User: What is the target, and where does the binder sit on it?

Expert: It is a bacterial DUF4242 domain-containing protein, possibly just one domain of it. The modelled site combines helical surface with neighboring loops, mixing small and hydrophobic residues with arginines and glutamines. Structures and outcomes here are all predictions, with no measured affinities behind them.

User: The target sequence is MAQDGLQTFVIERPIPGVGSFPLARKEGISRASNAAIAQMEGKVEWVHSYLTEVGTVCIYRATDEGQIADHAQLAGAPLGPITAVDRVLPD

The starting nanobody, numbered sequentially along its chain, is QVQLVESGGGSVQAGGSLRLSCAASGNILSLFLVGWFRQAPGKEREGVAALLTRVGSPYYADSVKGRFTVSLDNAKNTVYLQMNSLKPEDTALYYCAAMEPVPGFDWEDEEYYDYWGQGTQVTVSA

Predicted complex (target, then binder):
């Protein structure tokens, strides 16, 4: 159980070619996402994202899965599978 | 199909103010980004300001930061550009443009914008 009421989620977003986007285009993704998070009253936190040739794999903390969907709507981001994370393998 | 109509242009002396309006024919929140571009005689069209409509987050070109403010009135389906401390260099034809949601964009790059108004003239005299 998370101490701050947030749970970790893995989100896959289908964005063909995102790993090869120009820097300015990647920055647009980040700015839109961060602006959406700022409106969500701490219910969503970005941890980090991996960019591939087929999309992003994003790690977020959120109060529930519904907040991940709301974030995607506000940020204009595509949304694929959302997987809740129970544990992390130890070092 | 979205139509954008600019208004509020005119002539003003340096140091004055004008407010431009961009009225959308559709729900402006369904558009992702609404931007203002300008083109002075003999120059390329350039980005001035833009607003992420759903979250109210603005972008500004360095040349207008602190003088121009972009805002949204949802009830009127309209984006505004408040232009203060105008300079002769601000003289241009001002266009409103909008883009639908897309993963990744450069707000200053006109190629990302799907819809364009016909422009409103702003003239700033010394």
């Amino acid at each position: 159980m998370a101490q701050d009421g947030l749970q970790t989620f893995v989100i896959e977003r289908p964005i063909p070619g995102v790993g090869s986007f120009p820097l300015a285009r990647k920055e647009g993704i980040s700015r839109a996402s961060n602006a959406a998070i700022a409106q969500m009253e701490g219910k969503v936190e970005w941890v980090h994202s991996y960019l591939t040739e087929v999309g992003t794999v994003c790690i977020y903390r959120a109060t529930d899965e519904g907040q991940i969907a709301d974030h995607a709507q506000l940020a204009g981001a595509p949304l694929g599978p959302i997987t809740a994370v129970d544990r992390v393998l130890p070092d | 199909q979205v139509q954008l109509v600019e208004s509020g242009g005119g002539s003003v002396q340096a140091g004055g103010s004008l407010r431009l309006s961009c009225a959308a024919s559709g729900n402006i929140l369904s558009l992702f980004l609404v931007g203002w571009f300008r083109q002075a005689p003999g120059k390329e069209r350039e980005g001035v300001a833009a607003l992420l409509t759903r979250v109210g987050s603005p972008y500004y070109a360095d040349s207008v930061k602190g003088r121009f403010t972009v805002s949204l009135d949802n009830a009127k389906n309209t984006v505004y550009l408040q232009m203060n401390s105008l300079k002769p260099e601000d003289t241009a034809l001002y266009y409103c443009a909008a883009m639908e949601p897309v993963p990744g964009f450069d707000w200053e790059d006109e190629e990302y914008y799907d819809y364009w108004g016909q422009g409103t003239q702003v003239t700033v005299s010394a």

One mutant combines Val55→Ala in the nanobody's CDR2 with Gly104→Ala in CDR3. Val55 rests against target Ala35, Ala36, Gln39 and Leu74, and its backbone hydrogen-bonds to Gln39. The Gly104 backbone bonds to target Arg25. What happens?

Expert: Predicted affinity is far lower, and no reliable binding pose emerges, so the starting design remains the current lead. Shrinking valine may leave a gap, or the methyl added at 104 may crowd the loop, but the effects cannot be separated.

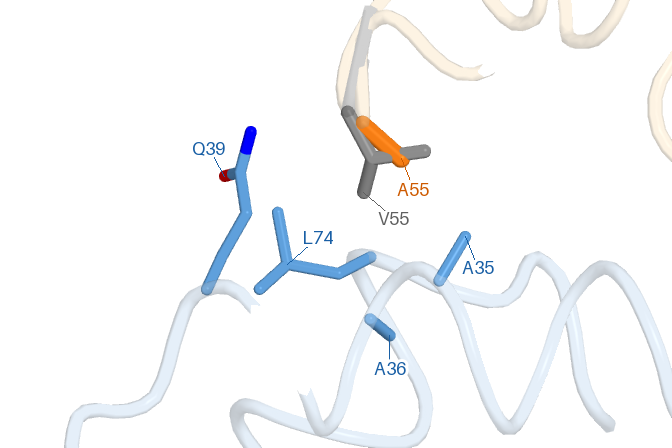
Val55→Ala overlaid on the earlier pose near target Ala35, Ala36, Gln39 and Leu74, with the old side chain gray, the new one orange and target residues blue. The close-ups each come from a single predicted structure, whose polar contacts are dashed; the text follows the consensus of the predictions, so the two can differ.

User: What about Tyr59→Met in CDR2, where the tyrosine lies against target Arg31?

Expert: This mutant scores far above the start and becomes the current lead. Methionine keeps the Arg31 contact, and its flexible, nonpolar chain may follow the arginine's hydrocarbon stem better than a rigid ring does. The gain comes even though binder Val55 and Gly104 lose their backbone hydrogen bonds.

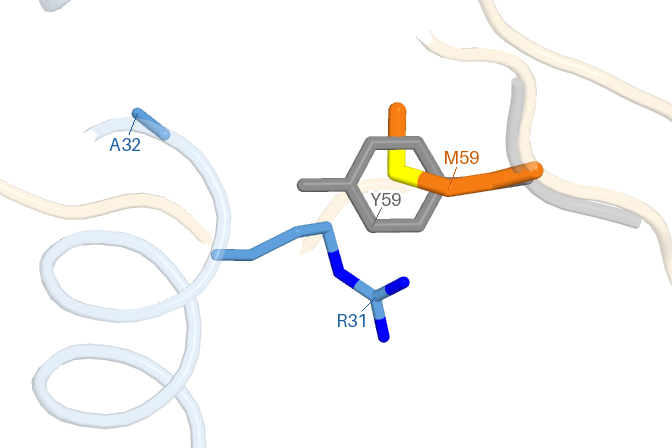
Tyr59→Met beside target Arg31 and Ala32.

User: With Met59 in place, how does Pro101→Asn fare? That CDR3 proline only grazes target Gly76.

Expert: The substitution is computed to be favorable, and it joins the current lead. Asn101 now sits against Gly76, and binder Val55 regains its backbone bond to target Gln39. Removing proline's ring may let the loop settle closer to the target.

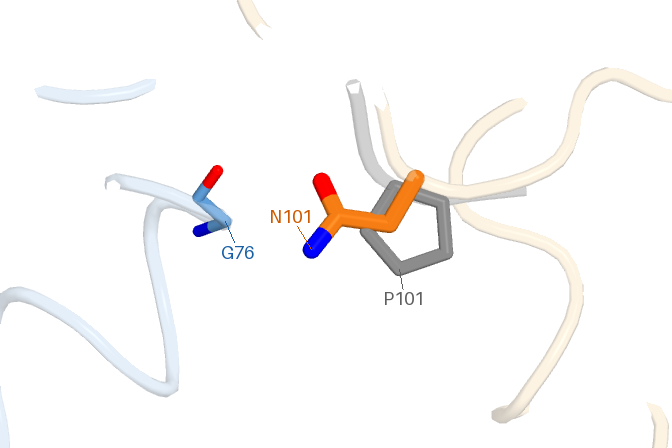
Pro101→Asn near target Gly76.

User: Nearby in CDR3, Pro103 nestles against target Ile15 and Pro78, with a backbone hydrogen bond to target Arg25. What does Pro103→Lys do?

Expert: It scores far below the current lead, with no dependable placement on the target. A long, positive side chain is probably a poor match for a hydrophobic patch next to an arginine, and proline's restraint on the loop is also gone.

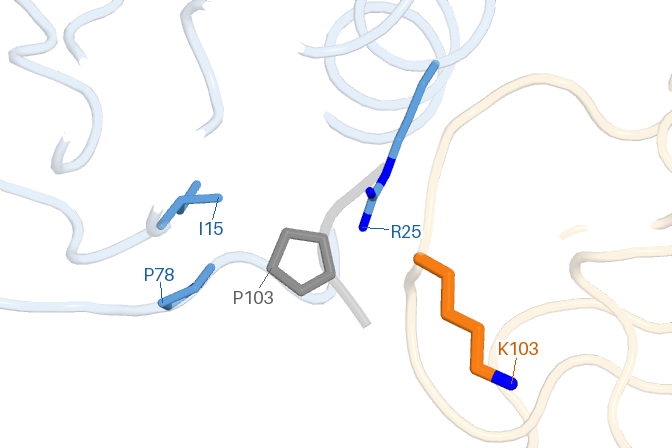
Pro103→Lys overlaid on the earlier pose, with target Ile15, Arg25 and Pro78.

User: And Pro103→Ala, at that same spot between target Ile15 and Pro78?

Expert: Predicted affinity is much lower. Alanine keeps Ile15 and the backbone bond to Arg25 but loses Pro78. Binder Phe32 also parts from target Ala75, and binder Asn101 from target Gly76. This suggests that proline both fills the patch and holds the surrounding interface in position.

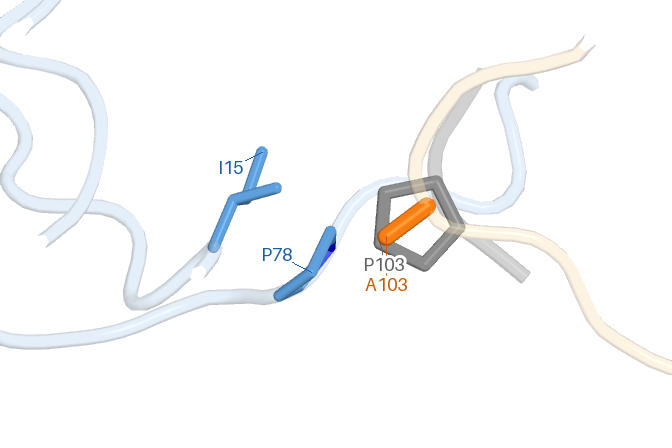
Pro103→Ala with target Ile15 and Pro78.

User: In CDR2, Leu52 leans on target Ala32. How does Leu52→Lys compare?

Expert: It is computed to be strongly unfavorable, and the complex cannot be modelled with confidence. Alanine offers nothing to offset a charge, and target Arg31 next door is positive too, so lysine plausibly fits worse than a nonpolar leucine.

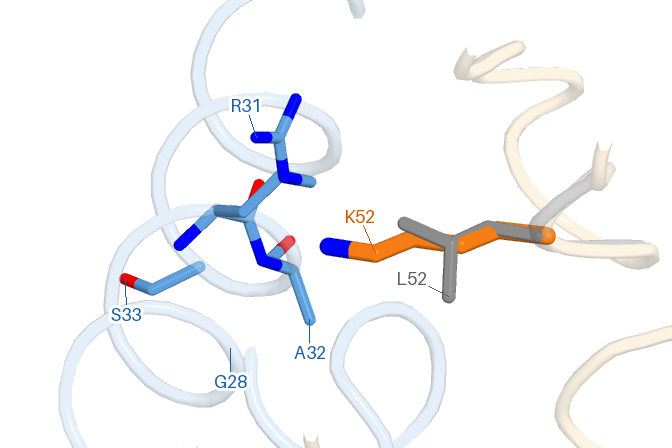
Leu52→Lys overlaid on the earlier pose, with target Gly28, Arg31, Ala32 and Ser33.

User: Suppose the leucine facing target Ala32 becomes aromatic, with Leu52→Tyr?

Expert: That mutant also falls far below the current lead, again without a trustworthy pose. The ring may be too bulky so close to the helix. Together with lysine, it suggests that size matters here as well as charge.

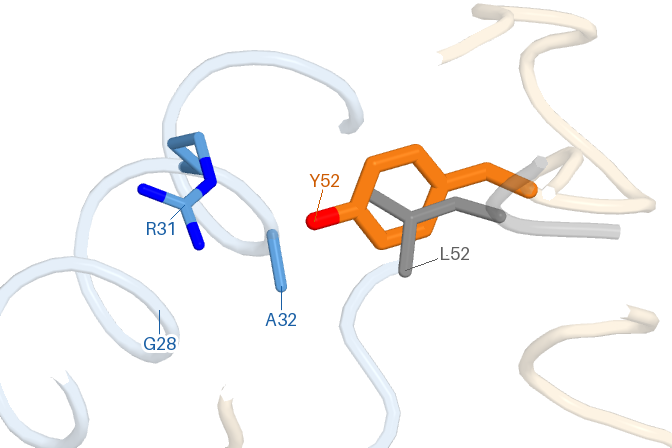
Leu52→Tyr near target Gly28, Arg31 and Ala32.

User: Another mutant pairs Gly104→Asn with Tyr112→Ser, both in CDR3. In the current lead, Gly104 just brushes target Arg25 and Ile29, while Tyr112 lies against Arg25. What is the result?

Expert: Predicted affinity drops sharply, and the binding pose is uncertain. Serine removes the broad ring beside Arg25, while asparagine adds a side chain where there may be little room. Either or both could be responsible.

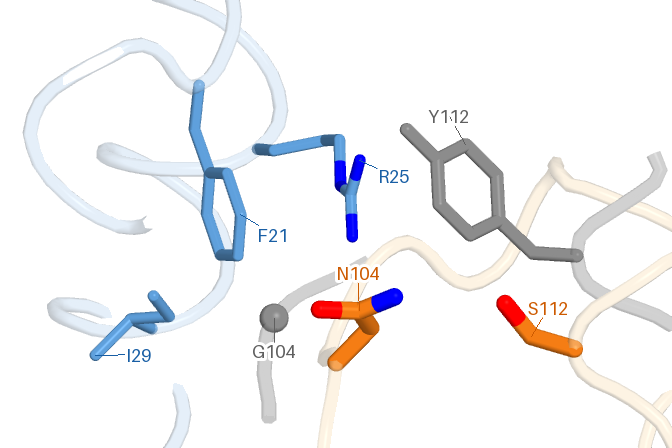
Gly104→Asn and Tyr112→Ser with target Phe21, Arg25 and Ile29.

User: How about Met59→Ile with Pro103→Ile? The methionine touches target Arg31, and the proline touches target Ile15, Pro78 and Arg25.

Expert: The pair scores below the current lead. Both isoleucines keep those contacts, and binder Phe105 gains a backbone-to-backbone hydrogen bond with target Arg25. However, binder Phe32, Leu52 and Asn101 lose touch with target Ala75, Ala32 and Gly76, respectively. The branched side chains may shift how the nanobody sits, though neither can be singled out.

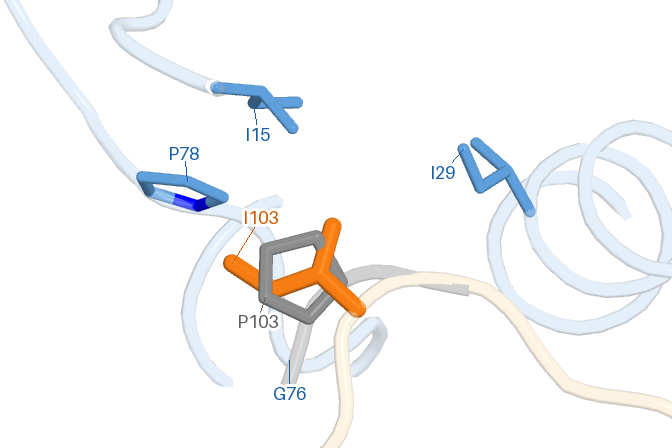
Pro103→Ile with target Ile15, Ile29, Gly76 and Pro78.

User: Met59 and Tyr112 each lie against a target arginine, Arg31 and Arg25 respectively. What comes of Met59→Glu together with Tyr112→Trp?

Expert: The combination is computed to be highly unfavorable. Yet Glu59 forms a salt bridge with Arg31, Trp112 stays against Arg25, and binder Gly104 recovers its backbone bond to Arg25. These contacts do not explain the loss. An exposed salt bridge may not repay the cost of shedding water, or tryptophan may fit awkwardly.

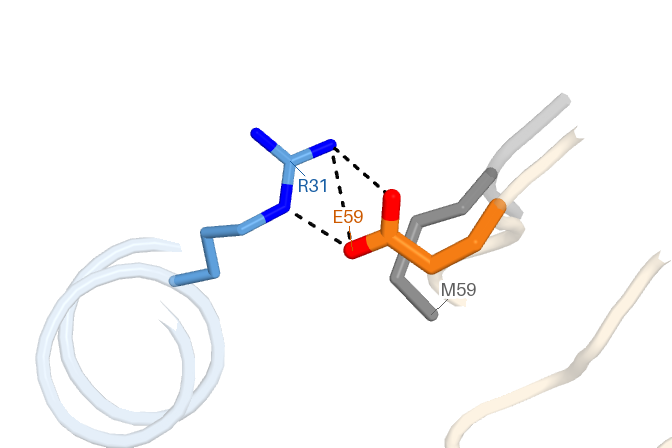
Met59→Glu beside target Arg31.

User: Consider Leu52→Val plus Gly104→Tyr. The leucine contacts target Ala32, and the glycine skims target Arg25 and Ile29. Where does that land?

Expert: It scores far below the current lead and yields no convincing pose. Valine may be too short to reach the helix, and tyrosine may collide with it. Every mutant so far that replaces Gly104 lacks a reliable pose, but each carries a second substitution, so the case for glycine is only suggestive.

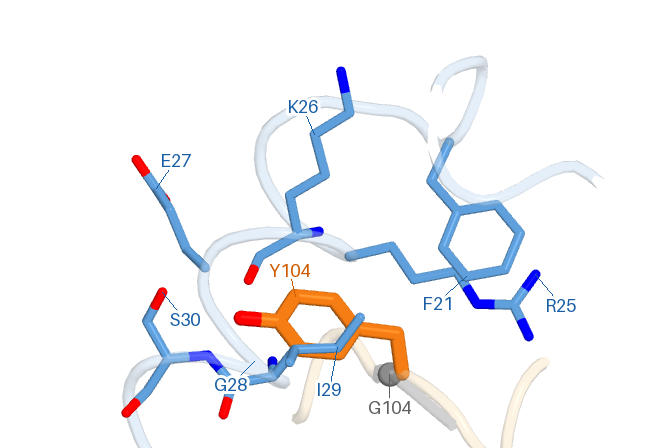
Gly104→Tyr overlaid on the earlier pose, with target Phe21 and the stretch from Arg25 to Ser30.

User: What does Pro103→Phe do, in place of the proline that meets target Ile15, Pro78 and Arg25?

Expert: Predicted affinity is far lower. Phenylalanine reaches target Ile15, Ile29, Gly76, Ala77 and Pro78, and binder Gly104 regains its bond to Arg25. But position 103 loses its own backbone bond to Arg25, and binder Asn101 leaves Gly76. The ring seems to buy its wider reach by displacing the loop.

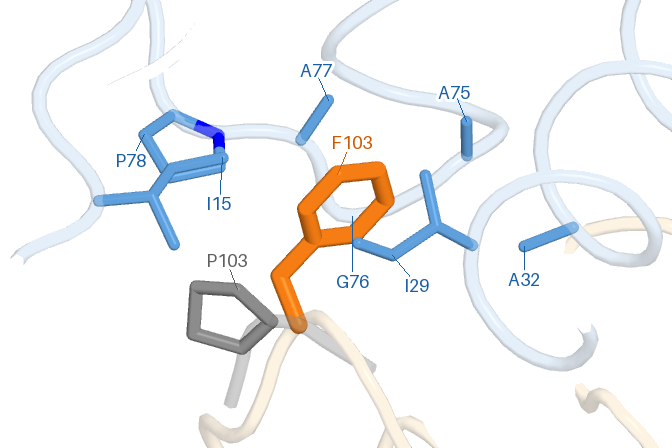
Pro103→Phe among target Ile15, Ile29, Gly76, Ala77 and Pro78.

User: Val55 sits against target Ala35, Ala36, Gln39 and Leu74, with its backbone bonded to Gln39. How does Val55→Ile compare?

Expert: It is computed to be very unfavorable. Isoleucine keeps all of those interactions, so the contacts give no explanation. One possibility is that valine already fills the space and an extra carbon strains the fit.

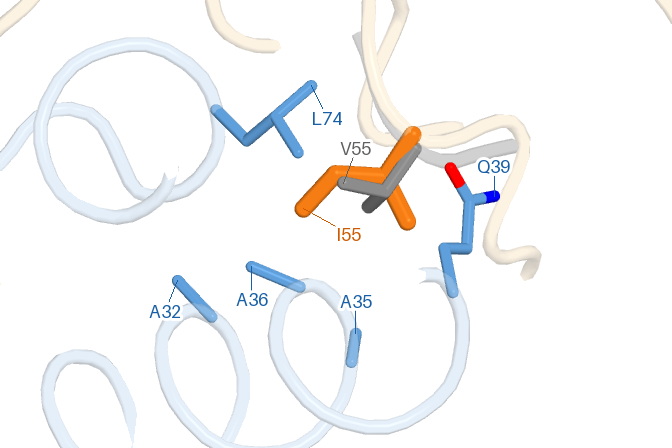
Val55→Ile with target Ala35, Ala36, Gln39 and Leu74.

User: In the nanobody's CDR1, Leu31 has no consistent target contact, and Phe32 rests on target Ala75 and Gly76. What about Leu31→Ile with Phe32→Leu?

Expert: This mutant scores above the current lead and takes its place, carrying both substitutions forward. Ile31 still has no consistent contact, and Leu32 only grazes Ala75 and Gly76, so added contact at these positions is not the reason. Less bulk may ease neighboring loops into place, but neither substitution can take the credit alone.

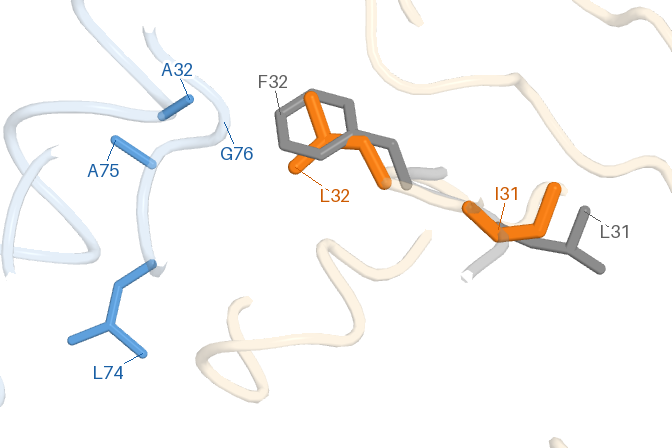
Leu31→Ile and Phe32→Leu near target Ala32, Leu74, Ala75 and Gly76.

User: On that background, Pro103 still meets target Ile15 and Pro78 and bonds to Arg25. What is the effect of Pro103→Glu?

Expert: Predicted affinity is lower. Glutamate preserves both contacts and the backbone bond, and its charge may suit the vicinity of Arg25 better than lysine's, although no salt bridge appears. Since small, large, nonpolar and charged replacements all fall short, proline's compact shape and rigidity are the likely advantage.

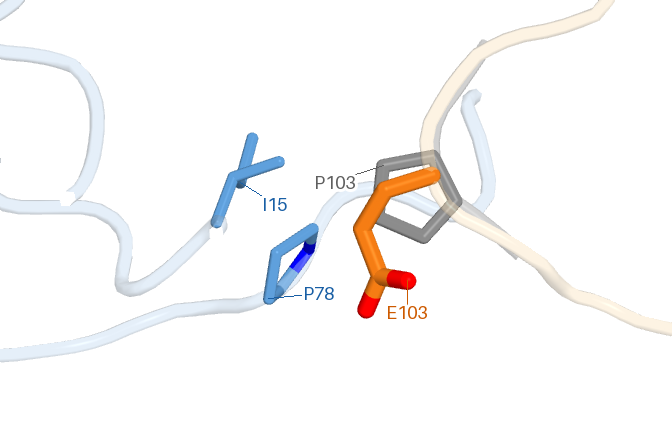
Pro103→Glu with target Ile15 and Pro78.

User: And Tyr112→Leu, replacing the ring that lies against target Arg25?

Expert: It scores far below the current lead. Leucine hardly reaches Arg25, and the return of binder Gly104's backbone bond to that arginine does not compensate. Tyrosine's flat face probably suits the arginine, although the earlier double mutant with tryptophan cautions against assuming that any aromatic will do.

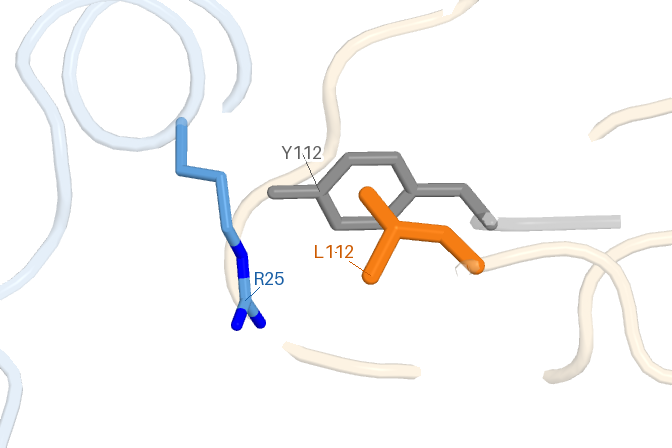
Tyr112→Leu beside target Arg25.

User: Which design comes out best overall?

Expert: The one carrying Leu31→Ile, Phe32→Leu, Tyr59→Met and Pro101→Asn. Its predicted affinity is far higher than the start's, and its interface is modelled with confidence.

Its sequence is QVQLVESGGGSVQAGGSLRLSCAASGNILSILLVGWFRQAPGKEREGVAALLTRVGSPMYADSVKGRFTVSLDNAKNTVYLQMNSLKPEDTALYYCAAMENVPGFDWEDEEYYDYWGQGTQVTVSA

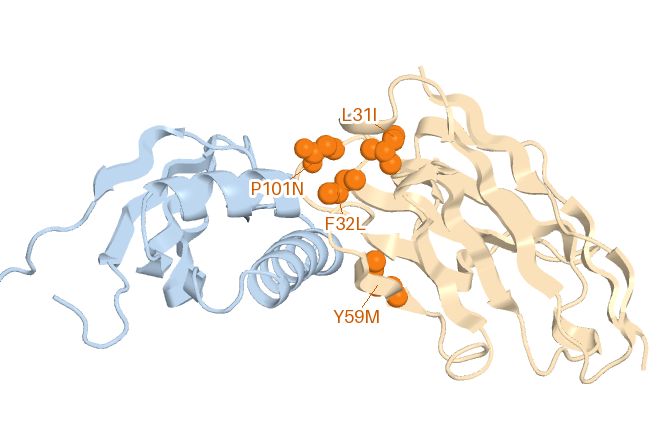
The whole final complex, with the target pale blue, the binder pale orange and side chains that differ from the start as orange spheres.

User: What does this target want from a binder?

Expert: The predictions favor closely fitted, mostly nonpolar side chains in CDR2: Leu52 against target Arg31 and Ala32, Val55 against target Ala35, Ala36, Gln39 and Leu74, and flexible Met59 along Arg31. In CDR3 they favor Asn101 at target Gly76, rigid Pro103 between target Ile15 and Pro78 with its backbone bonded to Arg25, and Tyr112 against that same arginine. Glycine is the cautious choice at 104, and CDR1 does well with the Ile31 and Leu32 pair.

Binder Arg54 also bonds to the backbone of target Gln73 and touches Leu74, while binder Phe105 and Asp106 meet target Gly28 and Ala24. Their side-chain preferences remain untested.

The predictions argue against extra bulk at binder positions 52 and 55, positive charge at 52, replacing Pro103, and removing the ring at 112. They also warn against judging a substitution by added contacts alone, since a new salt bridge, a regained hydrogen bond and wider packing each appear in mutants with lower predicted affinity.